# Nanobody contacts with a PqqD family protein

A helical tryptophan, touched by both the loops and the framework of a nanobody, marked the modelled binding site on this PqqD family protein from Collinsella. All structures and binding effects described here were computed, and none was tested in the laboratory.

Target sequence: MELFDDRVVLFESDEGGEYLLVTCEPSGMGGLVVRQTSEGPLTQWCYEESTHVVETFVAHEGLVALEHFYGVRTSNQVARMLSISFADYDCAQRVRSLLRELDAKFDVIEKPIDRTGNDGICGAA

Starting nanobody: QLQLVESGGGLVQAGGSMRLSCAASRNIIDFVTGWHRQAPGKQRELVAKIRGERTVYADSVKGRFTISRDNTKNTVYLQMNSLKVEDTAVYYCAAGSMSTYRLYWGQGTQVTVSS

A model of the two together, with the target as the first chain:
Amino acid sequence: MELFDDRVVLFESDEGGEYLLVTCEPSGMGGLVVRQTSEGPLTQWCYEESTHVVETFVAHEGLVALEHFYGVRTSNQVARMLSISFADYDCAQRVRSLLRELDAKFDVIEKPIDRTGNDGICGAA
Amino acid sequence: QLQLVESGGGLVQAGGSMRLSCAASRNIIDFVTGWHRQAPGKQRELVAKIRGERTVYADSVKGRFTISRDNTKNTVYLQMNSLKVEDTAVYYCAAGSMSTYRLYWGQGTQVTVSS
């Protein structure tokens, strides 16, 4: 657990009446969670939900790979490097792309989600 | 940066058919696309939307309207059959995607169903 700041904002926007927030924080398993939260007309159009959450869970090995890649020692420093590198609307997607480049394990969870296809027209792309 | 242009609206007799088209200025394969309508004095309401092979219809049009999409022409279609006077509205094309993070609207096309 970081003593200064456990949660880092990677990107935030409220343009066009649509709110998007991407944060990064330590997980309870020694890794990272990158959490994307969206709310507004686009979220309702795409997901038929008032709020949609996509979480990227980075295992401990993936956090170590990111620390090595950025030359830093803490998850908070990794999060700050991610914010400098990827602050834009596709922030979470770019983090996942970097993890793939590093051959680092991660899982993606959407809330609410039904992987059997009962979530209407939209799902995570 | 995405423009949507509706066409095909006009005057039609009750029980008739009409096809609306919505041409997009760029590739829409990753978009949720579809149609809303707004009758005089009423709120804009969803008519139909489509992504890939998945479709959603408002209950009031189910079985009468069919949405389809031609990704090679960047065009969304709404086939409207068995039209009723209550289908009279301005029909708006809409497209949105989480990759562009925008919801885009066309200018609307008037559909008038006479008895």

Numbering runs sequentially along each chain and follows no antibody convention. Each variant was built from and compared with the incumbent, the best design so far.

Initially, target Trp45 was surrounded by the nanobody's Val32 in CDR1, His36 and Leu46 in the framework, Lys49 in CDR2, and Ala94 and Leu103 in CDR3. Nanobody Met98 and Tyr101 covered the area around target Leu42.

## CDR1 and the CDR3 contact patch

Substituting Ile29 to Tyr in CDR1 left predicted binding about the same. Neither side chain made steady contact with the target, and the starting design remained the incumbent.

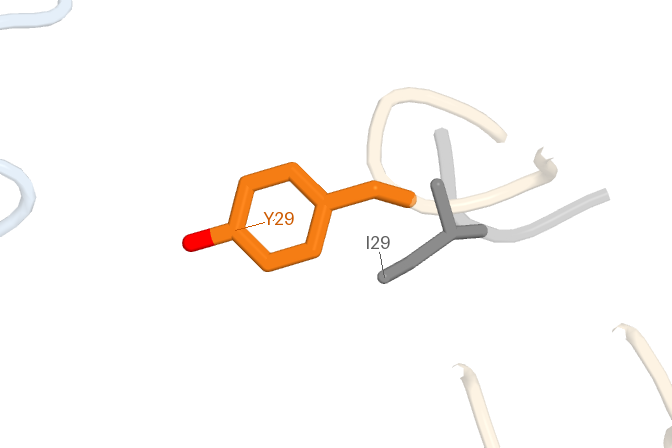
Ile29 to Tyr, with the old side chain gray, the new one orange and no target residue (blue in other close-ups) near enough to draw. Here and below, any dashes link polar atoms that lie close in one sampled model; the text follows the consensus of the predictions, so the two can differ.

Met98 to Ile with Tyr101 to Leu gave a predicted gain and became the incumbent. Met98 had touched target Leu42, Cys46 and Tyr47; in a shifted pose, the branched Ile98 met Leu42 and Thr43 on the helix and Glu18, Leu20 and Ser38 on the strands. Leu101 kept only target Glu18 and Tyr89. Nanobody Arg51 gained salt bridges to target Glu48 and Glu110, while Val32 lost its backbone hydrogen bond to target Trp45. Neither substitution could be credited alone.

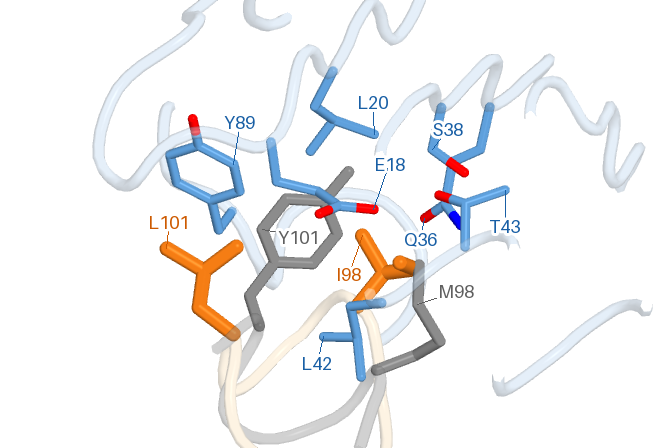
Met98 to Ile and Tyr101 to Leu beside target Glu18, Leu20, Leu42 and Tyr89.

Changing Ile98, Ser99 and Arg102 all to Tyr was predicted to impair binding severely. The pose moved, and Tyr98 hydrogen-bonded to target Gln36 and Gln93 but retained only Leu20 of isoleucine's partners. The rings may have been too bulky for the earlier fit.

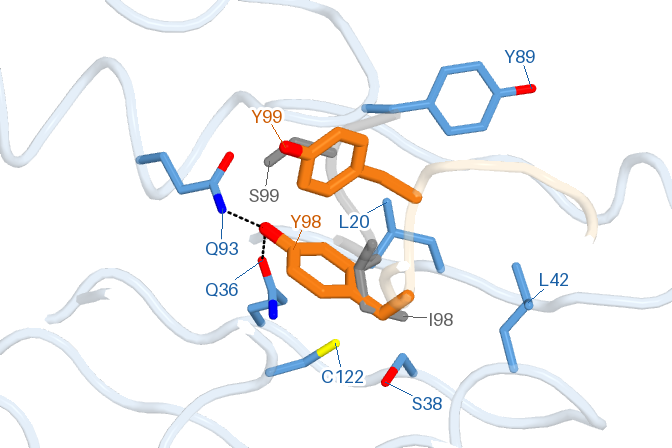
Ile98 to Tyr and Ser99 to Tyr near target Leu20, Gln36, Tyr89 and Gln93.

## The loops and their polar surroundings

The variant combining Arg51 to Phe, Ser97 to Met and Ser99 to Phe greatly underperformed in silico. It could not be placed reliably on the target. Phenylalanine could not reproduce arginine's salt bridges to target Glu48 and Glu110, which was one possible cause.

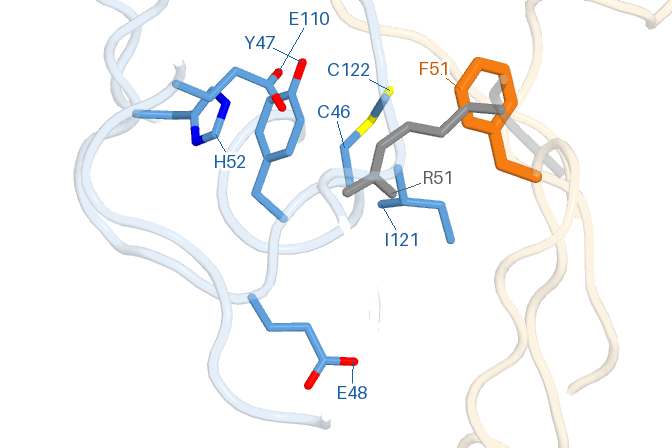
Arg51 to Phe with target Tyr47, Glu48 and Glu110.

Asp30 to Glu, Ile98 to Tyr and Ser99 to Thr together brought a large predicted loss. Asp30 had paired with target Arg96, and Ile98 had lain between helix and strands, but the new pose was too uncertain to show what replaced these contacts.

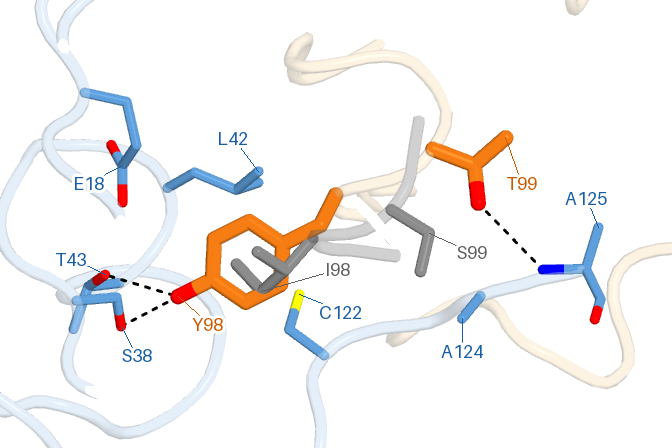
Ile98 to Tyr and Ser99 to Thr with target Glu18, Ser38, Leu42 and Thr43.

Val32 to Ala with Ser99 to Asn made little computed difference and was not retained. Alanine still reached target Trp45 and Cys46. Asn99 added target Gln93 to serine's contact with Asp90, while nanobody Arg51 lost its bridge to target Glu48.

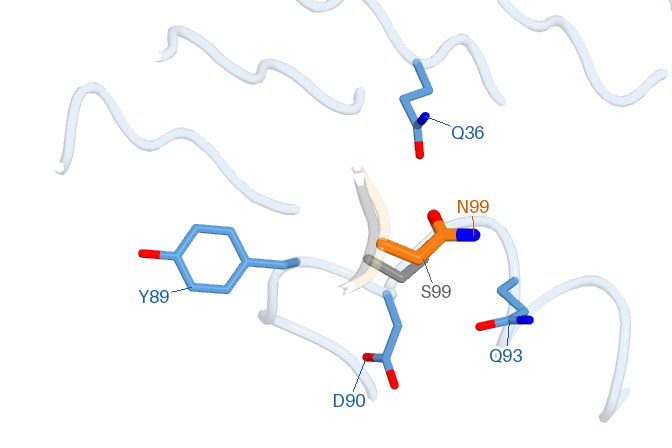
Ser99 to Asn near target Asp90 and Gln93.

A variant with Ile98 to Thr, Ser99 to Arg and Arg102 to Ile was expected to be a much weaker binder. No dependable pose emerged. Threonine is branched like isoleucine but smaller and more polar, so it may have suited target Leu20 and Leu42 poorly.

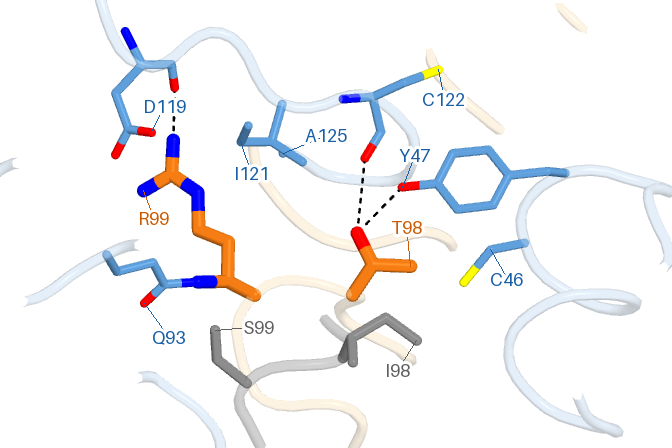
Ile98 to Thr and Ser99 to Arg with target Cys46, Tyr47 and Gln93.

Val32 to Ile, Gly96 to Ile and Ile98 to Tyr produced a large predicted loss. All three enlarged residues near the target helix bearing Trp45, suggesting crowding, although the placement was too doubtful to confirm it.

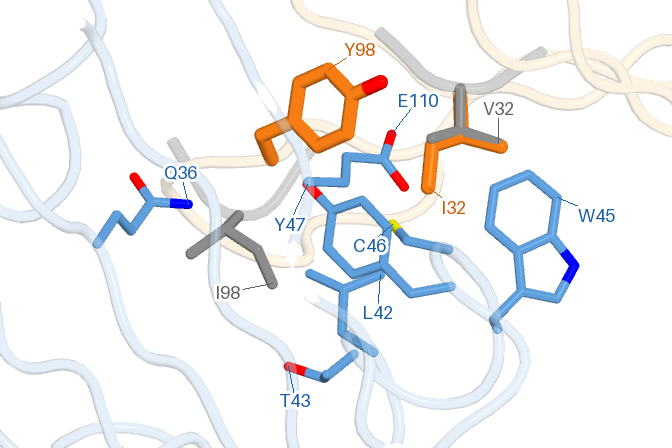
Ile98 to Tyr and Val32 to Ile, laid onto the incumbent's pose, near target Leu42, Trp45 and Cys46.

Ser99 to Glu was predicted to improve binding and was carried forward. Serine had touched only target Asp90, whereas glutamate also reached Gln93 and hydrogen-bonded to Gln36. Its longer reach to an amide donor apparently outweighed the loss of nanobody Arg51's bonds to target Glu48 and the Cys46 backbone.

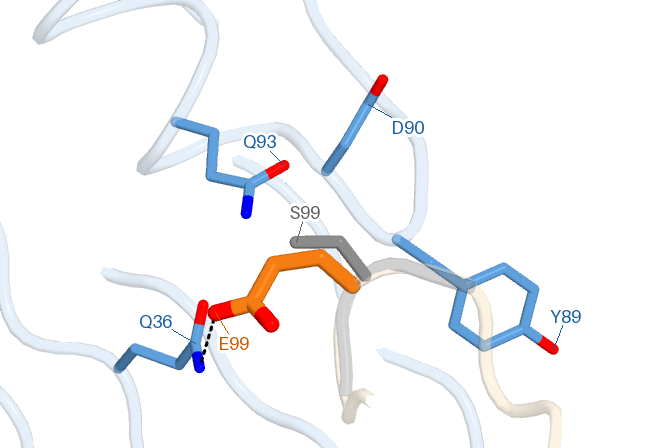
Ser99 to Glu beside target Gln36, Asp90 and Gln93.

## CDR2 and the acidic flank

Arg54 to Met performed about as well as the incumbent in silico and was not kept. It removed both a salt bridge to target Glu48 and a close approach to the like-charged target Arg115, effects that may have cancelled.

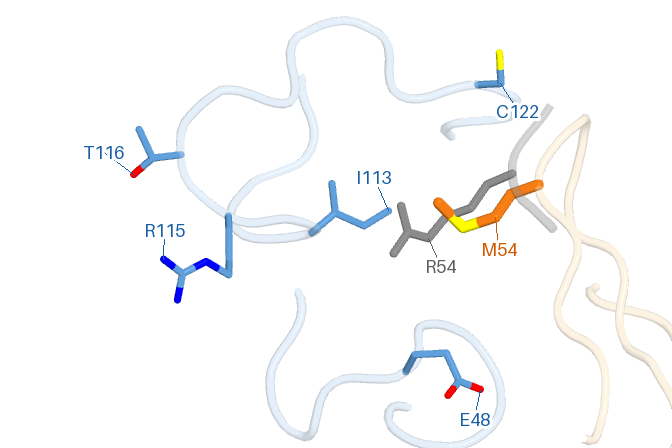
Arg54 to Met near target Glu48 and Arg115.

Arg51 to Met with Arg102 to Lys was predicted to impair binding. Methionine still lay against target Tyr47 but could not pair with Glu110, and several nonpolar contacts elsewhere disappeared. Since either residue at 102 merely grazed target Leu42, the lost charge at 51 seemed the likelier cause.

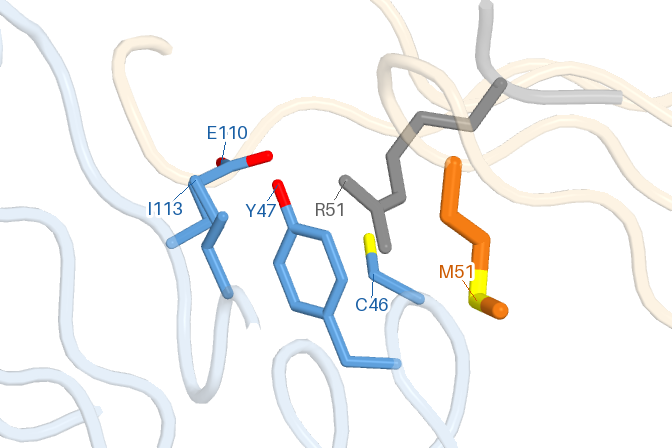
Arg51 to Met beside target Tyr47 and Glu110.

## CDR3 along the helix

Returning Ile98 to Met caused a large predicted loss. Methionine lay along the target helix, from Leu42 to Tyr47, and abandoned strand residues Glu18, Leu20 and Ser38. Nanobody Glu99 also lost its hydrogen bond to target Gln36. This single substitution suggested that isoleucine's compact branch both spanned helix and strands and positioned its neighbour.

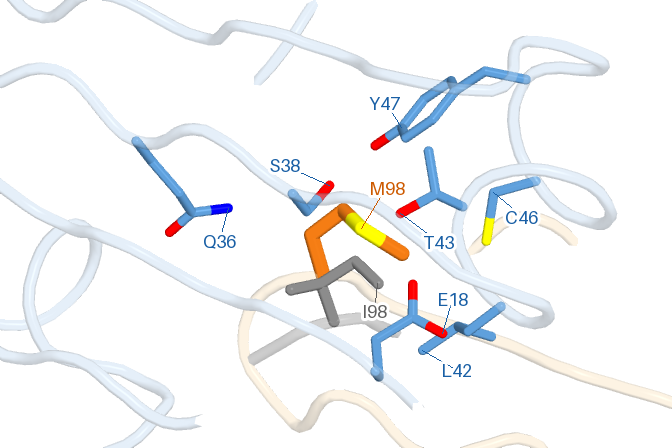
Ile98 to Met among target Glu18, Ser38, Leu42, Cys46 and Tyr47.

The Ala95 to Gly variant underperformed in silico. Both residues only brushed target Trp45, and salt bridges were gained elsewhere, so the contacts did not explain the result. Glycine may have made the loop too flexible.

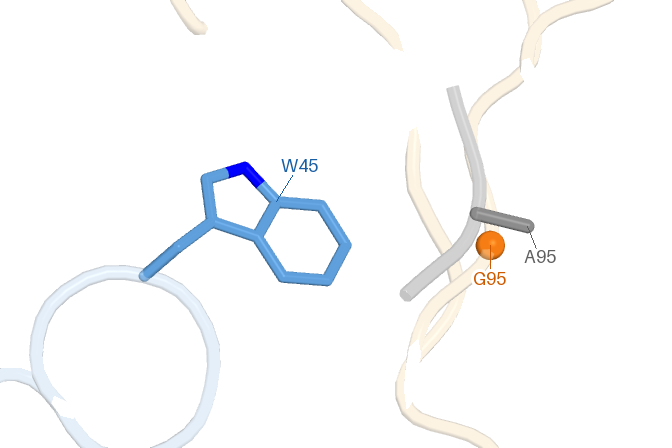
Ala95 to Gly near target Trp45.

## The rim of the site and CDR1

Gly52 to Arg in CDR2 was predicted to be roughly neutral, leaving the incumbent in place. Glycine had no lasting contact, and arginine only skimmed the target's terminal Ala125.

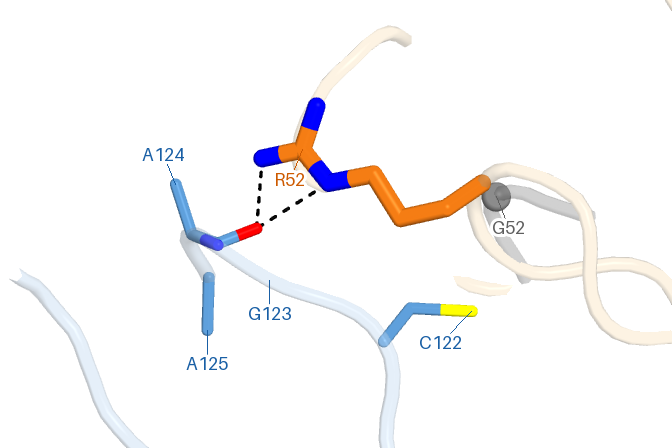
Gly52 to Arg near target Cys122 through Ala125.

With Glu99 to Gln, the nanobody was expected to be a weaker binder. The pose shifted, and glutamine kept target Asp90 but lost Gln93 and the hydrogen bond to Gln36. As the two side chains are similar in size, the carboxylate itself probably mattered.

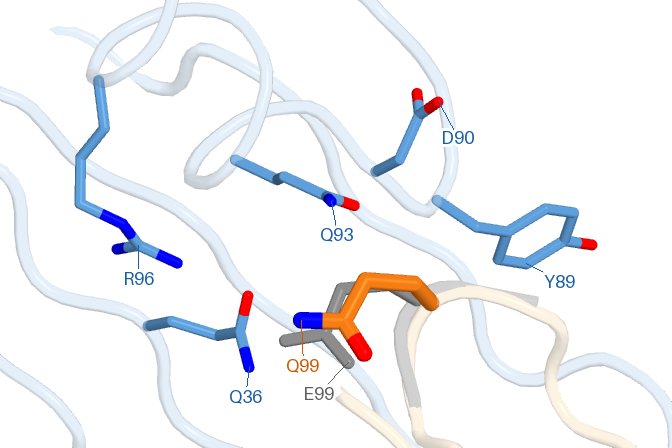
Glu99 to Gln with target Gln36, Asp90 and Gln93.

Combining Ile29 to Tyr, Val32 to Met and Gly52 to Arg outperformed the incumbent in silico, and all three were kept. Tyr29 made no steady contact, Met32 held valine's contacts with target Trp45 and Cys46, and Arg52 now formed a salt bridge with target Glu110. Nanobody Ile98 added target Tyr47. Because Tyr29 and Arg52 had each been neutral alone, the gain may have come from methionine's pliable fit against the tryptophan or from the combination.

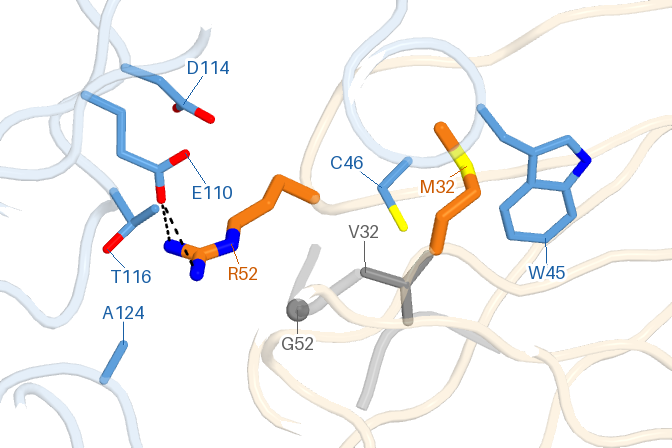
Val32 to Met and Gly52 to Arg with target Trp45, Cys46 and Glu110.

Tyr29 to Ile, Met32 to Ala and Glu99 to Asp were together predicted to impair binding sharply. Ala32 still touched target Trp45 and Cys46, though with a smaller side chain. The shorter Asp99 paired with target Arg96 but missed Gln36, and nanobody Asp30 lost its hydrogen bond to target Gln93.

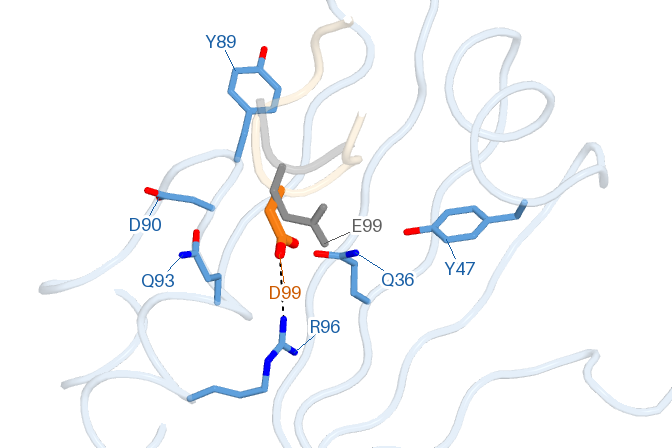
Glu99 to Asp near target Gln36, Gln93 and Arg96.

Tyr29 to Ile and Met32 to Ala, this time with Glu99 to Asn, gave a predicted loss. Asn99 touched target Asp90 and Gln93 but also missed Gln36. The loss was milder than with aspartate in the same background, suggesting that negative charge here helped only with glutamate's reach.

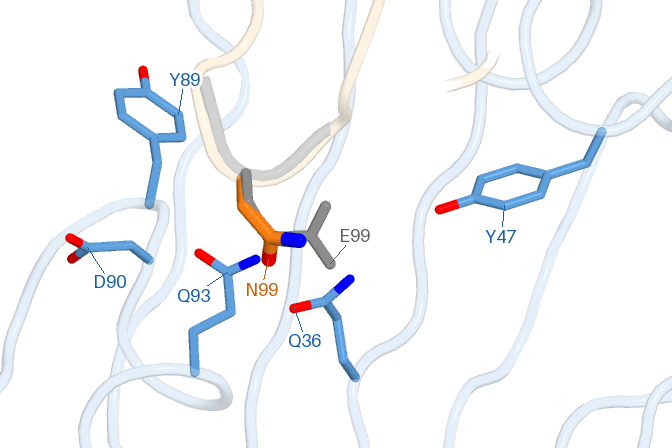
Glu99 to Asn near target Gln36, Asp90 and Gln93.

## The whole interface

The best design carried Tyr29, Met32, Arg52, Ile98, Glu99 and Leu101, and was expected to be a far stronger binder than the starting nanobody. Its interface was modelled with confidence.

Final nanobody: QLQLVESGGGLVQAGGSMRLSCAASRNIYDFMTGWHRQAPGKQRELVAKIRRERTVYADSVKGRFTISRDNTKNTVYLQMNSLKVEDTAVYYCAAGSIETLRLYWGQGTQVTVSS

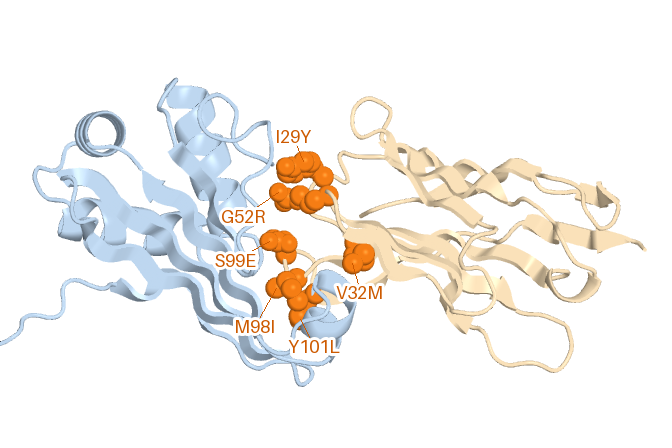
The final complex, with the target pale blue, the nanobody pale orange and side chains that differ from the start as orange spheres.

The predictions favored enclosing target Trp45 with nanobody Met32, His36, Lys49, Ala94 and Leu103, and facing target Glu110 with arginines at 51 and 52. In CDR3, they favored a branched, nonpolar isoleucine at 98 to span helix and strands, followed by a glutamate long enough to reach target Gln36. They disfavored methionine at 98, glutamine at 99 and glycine at 95. Tyrosine or threonine at 98, aspartate at 99 and uncharged residues at 51 also appeared best avoided, although these were tried only alongside other substitutions.